# Mutating a nanobody against a GIY-YIG nuclease family protein

The target is a bacterial GIY-YIG nuclease family protein.

Target sequence: MGDLAERTVRLAGNSGNRYEFALYPLEHRFVHTRDAVYVVGRLNQREAGEADFEPLFVSQTGLLAERINEHRRNGCFNADEATHVGVYTVLSEPLRIAIVNDLIKRHAPRCPGLERCGACRFA

Starting nanobody, numbered sequentially along the chain: QVQLQESGGGLVQPGGSLRLSCAASGRTISNYLASWFRQAPGKEREFVAVAFSNSRTLFYADSVQGRFTVSRDDAKNTVYLQMNSLKPEDTAVYYCAIEDVTPGGNNEEYWGQGTQVTVSA

Predicted starting complex, target first:
Amino acid sequence: MGDLAERTVRLAGNSGNRYEFALYPLEHRFVHTRDAVYVVGRLNQREAGEADFEPLFVSQTGLLAERINEHRRNGCFNADEATHVGVYTVLSEPLRIAIVNDLIKRHAPRCPGLERCGACRFA
Amino acid sequence: QVQLQESGGGLVQPGGSLRLSCAASGRTISNYLASWFRQAPGKEREFVAVAFSNSRTLFYADSVQGRFTVSRDDAKNTVYLQMNSLKPEDTAVYYCAIEDVTPGGNNEEYWGQGTQVTVSA
């Protein structure tokens, strides 16, 4: 039982590119670490059709499993708002950083780009 | 068995132009994102530009926005970087890379060997 995604969603960046993120429930325990851009956000049910995913926090890491566990231990997730973690696997760190900035410029999430939980809480 | 070969580097005066090419062999690159990076001596490799596969959207580092243009020709399996208004700060080895970013895919990335660009009076 690996890290099977619940579904995918597409998020546009300021560049116009649409990134296809694999969505996992917020409580998902990642078995394998990954090099990824990740988003923590809220998946809202819409009418028949597209899921509405609101990004609340965007970052990147070379150690996704450890990073998500750290967020969890520090109480970073707000179950009343955040519902899912989206993962976009990219091996190149400089590109991950550029993609994070592209997403932050478009979505202006409440907690842009900070790696440390304490400075950026999902309210 | 993907191989990337960069070409088109060289010595150029400030304000000049160069066009880099990155020819791929062994696999069709149309489903891969294609990126350019550069590394100056003693510095870390930095992002320059990317041509995304799915939307053909182009994205640039702030330091090169408006001066560099990335493009791709999937029929020729080749990626290009047109560099205009070159500055001494652009001096670096330029690398082409492709990466499969499909969810659930193989997470493969491939790099070229690099081509030197030197901007000097």

All structures and outcomes here are computed rather than measured, so real binding may differ.

## Phe52→Gly

What is the net effect on binding when the reference, meaning the best design so far, receives Phe52→Gly? A large predicted loss. The binder's Phe52, in CDR2, rests against Asn17 and Tyr19 on a target strand. Glycine removes that side chain entirely, and the variant has no reliable docked position, suggesting that the ring helps anchor the complex.

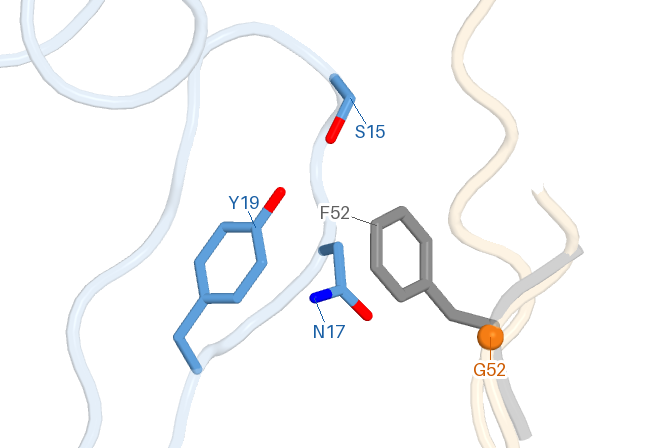
Phe52→Gly laid onto the reference pose near target Ser15, Asn17 and Tyr19, with the old side chain gray, the new residue orange and target residues blue. The close-ups each come from a single predicted structure, whose polar contacts are dashed; the text counts only contacts that most of the models share.

## Phe52→Leu

What does Phe52→Leu do to binding? It is predicted to weaken it. Leucine is hydrophobic, but smaller than phenylalanine and without a flat face to lay against target Asn17 and Tyr19. The modelled placement is uncertain, though the penalty is milder than with glycine.

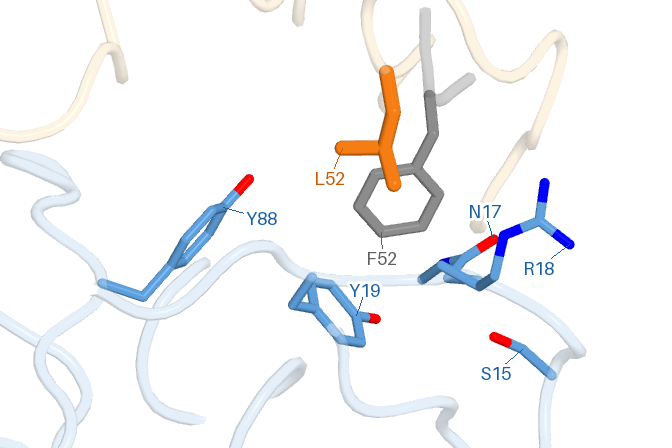
Phe52→Leu near target Asn17, Tyr19 and Tyr88.

## Glu109→Thr

What happens to affinity when Glu109→Thr enters the binder? Predicted affinity falls. In CDR3, Glu109 lies against the target's loop residue Leu91, which the shorter threonine only grazes. The binder's Leu33 also loses target Leu95, and its Thr57 loses Ser15. Reach may matter at this position.

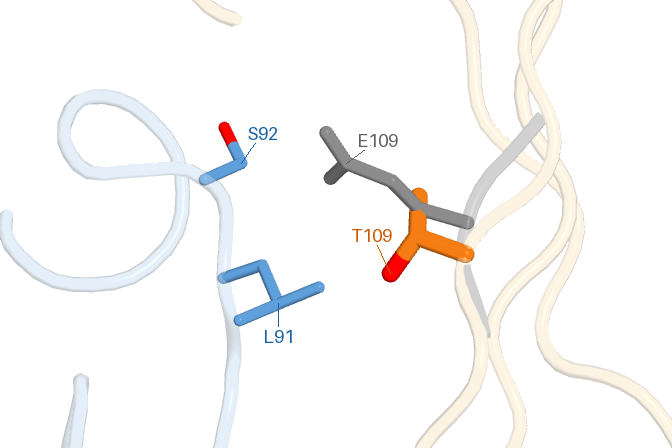
Glu109→Thr beside target Leu91 and Ser92.

## Phe52→Met

Is the Phe52→Met variant better, worse or the same as the reference? Worse, by prediction. Methionine is long and nonpolar, but its flexible chain may be a poor substitute for a rigid ring against target Asn17 and Tyr19. No dependable pose emerges.

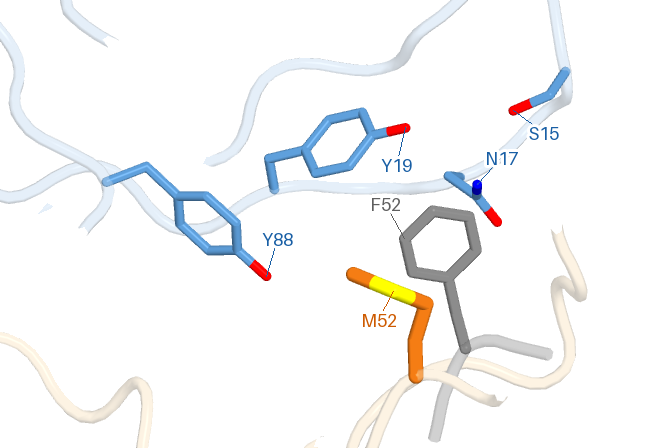
Phe52→Met near target Asn17, Tyr19 and Tyr88.

## Ser35→Phe

What is the net effect of Ser35→Phe? A large loss in computed binding. The binder's small Ser35, in CDR1, just brushes Leu95 on the target helix. A phenyl ring could suit a leucine chemically, but there may be no room for one here. With the variant's placement uncertain, crowding remains an inference.

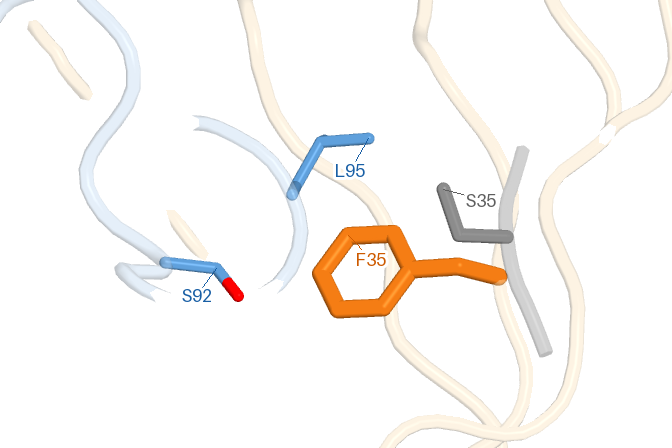
Ser35→Phe near target Ser92 and Leu95.

## Phe52→His

What does Phe52→His do to binding? It weakens predicted binding sharply, leaving no trustworthy pose. Histidine keeps a flat aromatic ring, but a smaller and more polar one. Aromaticity alone therefore seems insufficient against target Asn17 and Tyr19.

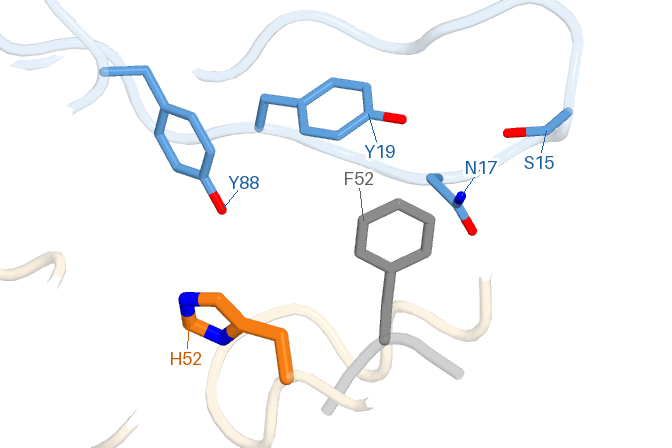
Phe52→His near target Asn17, Tyr19 and Tyr88.

## Val50→Ile

What happens to affinity with Val50→Ile? Predicted affinity drops steeply. The binder's Val50, in CDR2, makes only glancing contact with target Leu95. Isoleucine adds a single carbon, yet the complex can no longer be placed reliably. Space may be tight, although the contacts alone do not explain so large an effect.

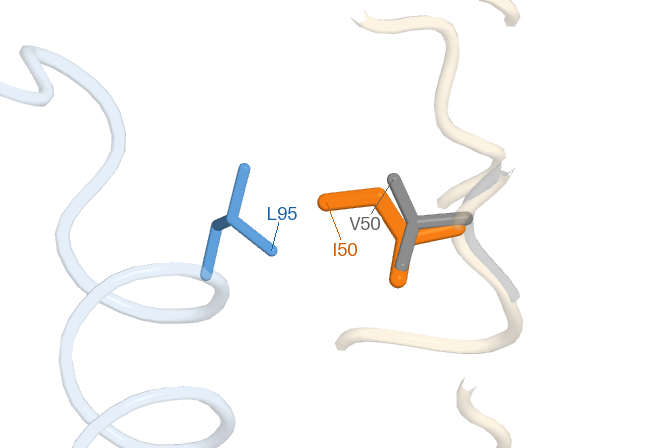
Val50→Ile laid onto the reference pose beside target Leu95.

## Val101→Ile

Is the Val101→Ile variant better, worse or the same? About the same in predicted binding. In CDR3, valine sits against target Tyr88, whereas isoleucine meets Thr89 and Leu91. Meanwhile, the binder's Phe52 loses target Tyr19, its Thr57 loses Ser15 and its Asn107 loses Thr89. Gains and losses appear to cancel, and the reference keeps valine.

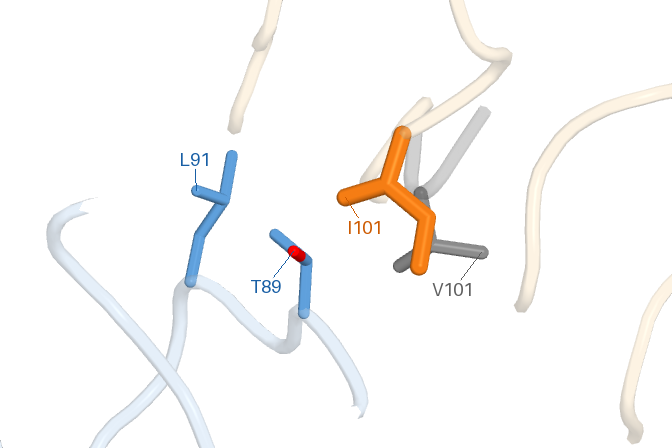
Val101→Ile near target Thr89 and Leu91, with the old binder laid onto the new pose.

## Phe52→Val

What is the net effect of Phe52→Val? A large predicted loss, with no convincing docked arrangement. Valine is hydrophobic but short, and probably cannot span target Asn17 and Tyr19 as phenylalanine does. The longer leucine and methionine both cost less.

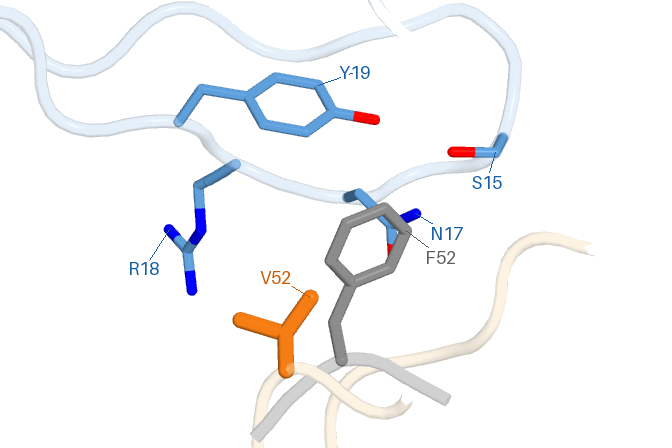
Phe52→Val near target Ser15, Asn17, Arg18 and Tyr19.

## Pro103→Ile

What does Pro103→Ile do to binding? It is predicted to strengthen it. The binder's Pro103, in CDR3, contacts target Glu20. Isoleucine keeps that contact and extends to Thr8 and Ala22 on the target's strands. Its branched side chain plausibly covers more of their nonpolar atoms, and removing proline may also free the loop backbone. This variant becomes the reference.

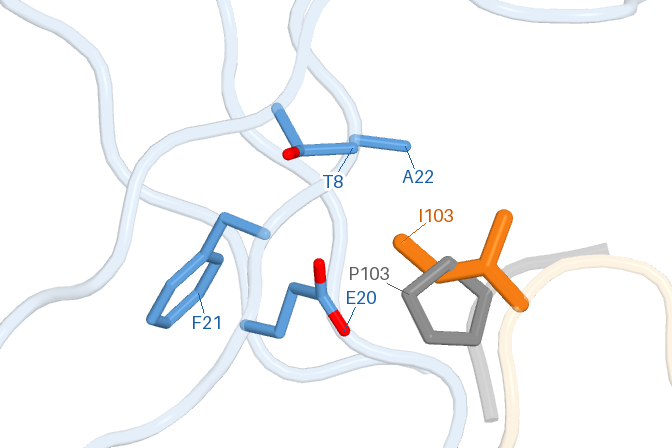
Pro103→Ile beside target Thr8, Glu20, Phe21 and Ala22.

## Thr57→Ser

What happens to affinity when Thr57→Ser is introduced? Computed affinity falls. In the reference, CDR2's Thr57 lies against target Ser15 and Asn17, while serine reaches only Asn17. Both side chains carry a hydroxyl, so threonine's methyl group probably supplies useful packing.

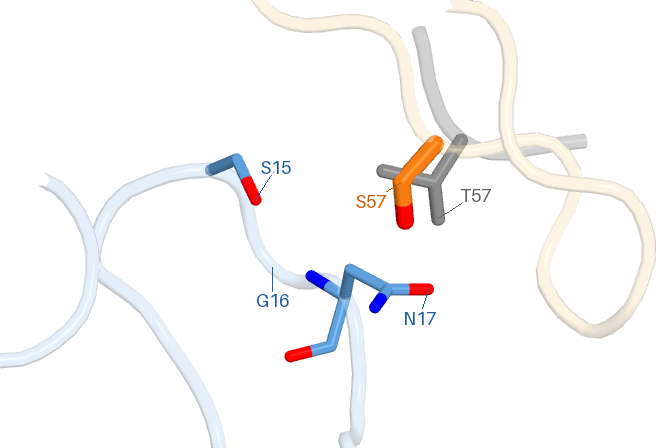
Thr57→Ser beside target Ser15, Gly16 and Asn17.

## Leu33→Phe

Is the Leu33→Phe variant better, worse or the same? It is predicted to bind worse. The binder's Leu33, in CDR1, nestles against target Leu95, but phenylalanine meets Tyr88 instead. The binder's Glu99 gains a hydrogen bond to the backbone of target Ser92, while its Ile103 loses Thr8 and Ala22. The larger ring seems to shift the fit at the expense of useful packing.

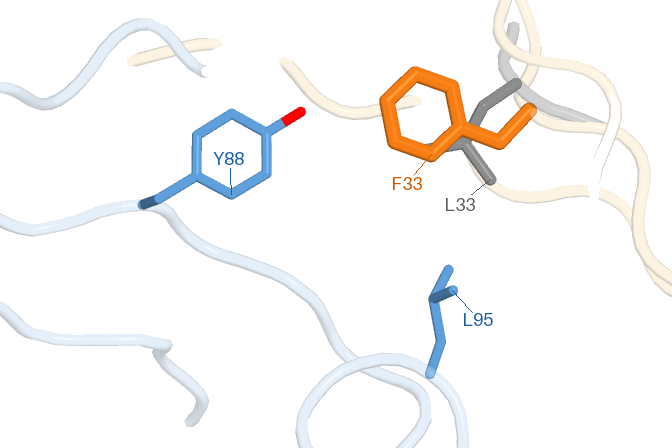
Leu33→Phe near target Tyr88 and Leu95.

## Phe52→Asn

What is the net effect of Phe52→Asn? A heavy loss in predicted binding. A small polar amide replaces the ring against target Asn17 and Tyr19, and the pose becomes unreliable. Across the substitutions here, the larger nonpolar side chains do the least harm, suggesting that both size and hydrophobicity count.

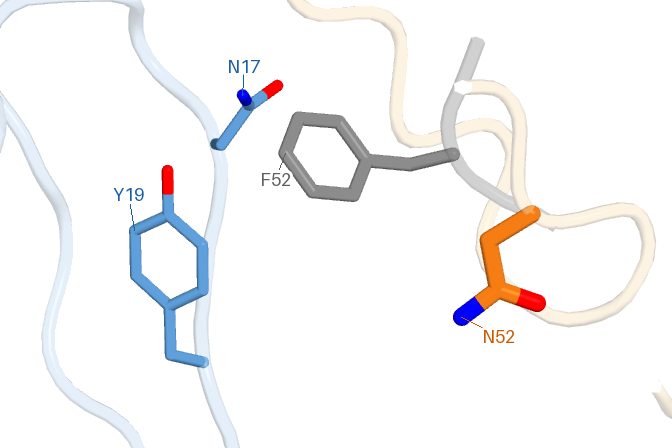
Phe52→Asn near target Asn17 and Tyr19.

## Glu108→Asp

What does Glu108→Asp do to binding? Nothing notable, as predicted binding holds steady. Glu108, in CDR3, only skims target Leu91. Aspartate keeps the charge on a shorter chain and makes no consistent contact, so little seems to be at stake. The reference keeps glutamate.

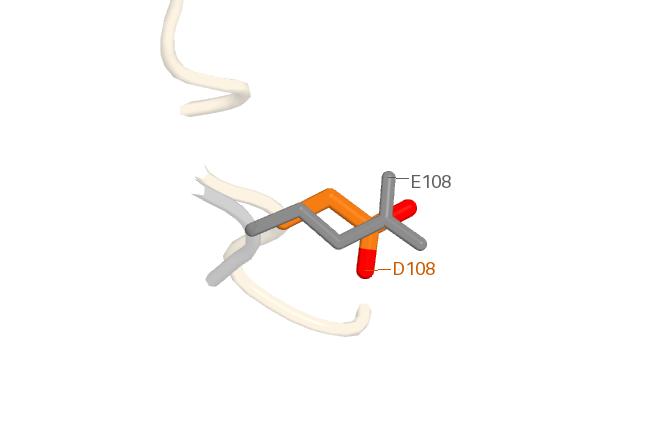
Glu108→Asp, with no target residue close enough to draw.

## Asn54→Asp

What happens to affinity with Asn54→Asp? It is expected to fall. Asn54, in CDR2, hydrogen-bonds to the backbone of target Arg18 in the starting design, but only brushes Asn17 in the current reference. Aspartate has no lasting contact.

The binder's Phe52 also loses target Asn17, its Thr57 loses Ser15 and its Val101 loses Tyr88, although its Glu99 gains a hydrogen bond to the Ser92 backbone. Replacing a neutral amide with a negative charge may unsettle CDR2.

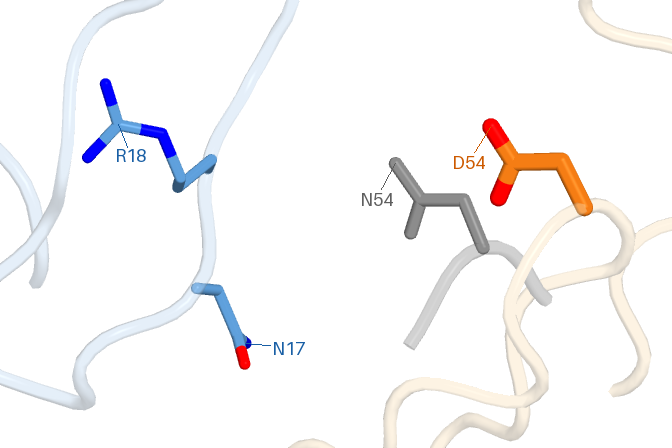
Asn54→Asp near target Asn17 and Arg18.

## Glu109→Leu

Is the Glu109→Leu variant better, worse or the same? Better, by prediction. Leucine keeps glutamate's contact with target Leu91 and adds Ser92. Given the loss with threonine, this CDR3 position seems to need enough length to reach the target loop, and a nonpolar tip probably suits Leu91 better than a carboxylate does. The reference now carries Pro103→Ile/Glu109→Leu.

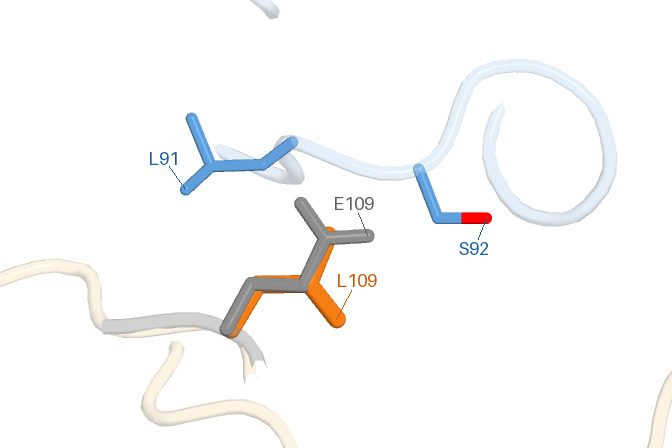
Glu109→Leu beside target Leu91 and Ser92.

## Asp100→Leu

What is the net effect of Asp100→Leu? A gain in predicted binding. Neither side chain at this CDR3 position touches the target consistently. However, the binder's Asn107 gains a hydrogen bond to the backbone of target Thr89 and packs against Leu91, while its Ile103 loses Ala22. The benefit is probably indirect, perhaps through a change in how CDR3 settles. The mutation is kept.

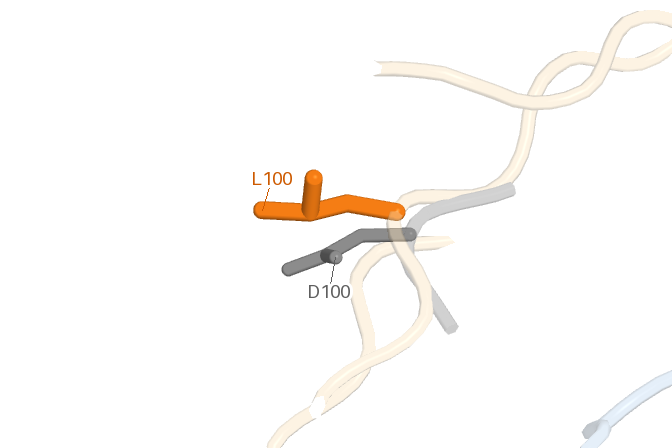
Asp100→Leu, with no target residue near enough to show.

## The resulting design

The best design overall carries Asp100→Leu/Pro103→Ile/Glu109→Leu, all in CDR3. It is predicted to bind far better than the starting nanobody, and its modelled interface is well defined.

Final sequence: QVQLQESGGGLVQPGGSLRLSCAASGRTISNYLASWFRQAPGKEREFVAVAFSNSRTLFYADSVQGRFTVSRDDAKNTVYLQMNSLKPEDTAVYYCAIELVTIGGNNELYWGQGTQVTVSA

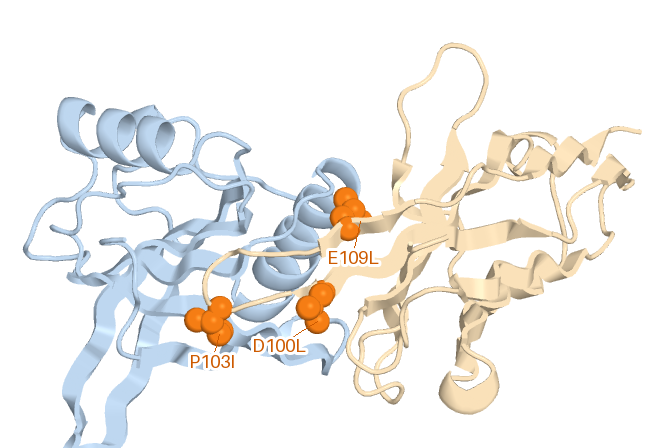
The whole final complex, with the target pale blue, the binder pale orange and the side chains from Asp100→Leu/Pro103→Ile/Glu109→Leu as orange spheres.

## What this target wants from a binder

Along the target helix, the predictions favor broad hydrophobic contact from the nanobody framework. The binder's Phe37 and Phe47 cover target Pro94 and Leu95, and CDR2's Phe59 meets Ser15, Ala98 and Asp102. The binder's Asp62 adds a salt bridge to target Lys105. These positions are never mutated, so their role is inferred from contacts alone.

In CDR2, the predictions favor a large nonpolar ring at position 52 against target Asn17 and Tyr19, where every replacement tried loses to phenylalanine. They also prefer threonine to serine at 57, and asparagine to aspartate at 54.

In CDR3, they favor aliphatic side chains: isoleucine at 103 against target Thr8 and Glu20, leucine at 109 against Leu91, and leucine at 100, apparently for an indirect benefit. Position 101 accepts valine or isoleucine. The binder's polar Glu99 and Asn107 hydrogen-bond to the backbones of target Leu91 and Thr89, respectively.

The changes to avoid, according to the predictions, are a smaller or more polar residue at binder position 52, a short side chain such as threonine at 109, and extra bulk at 33, 35 or 50, near target Leu95.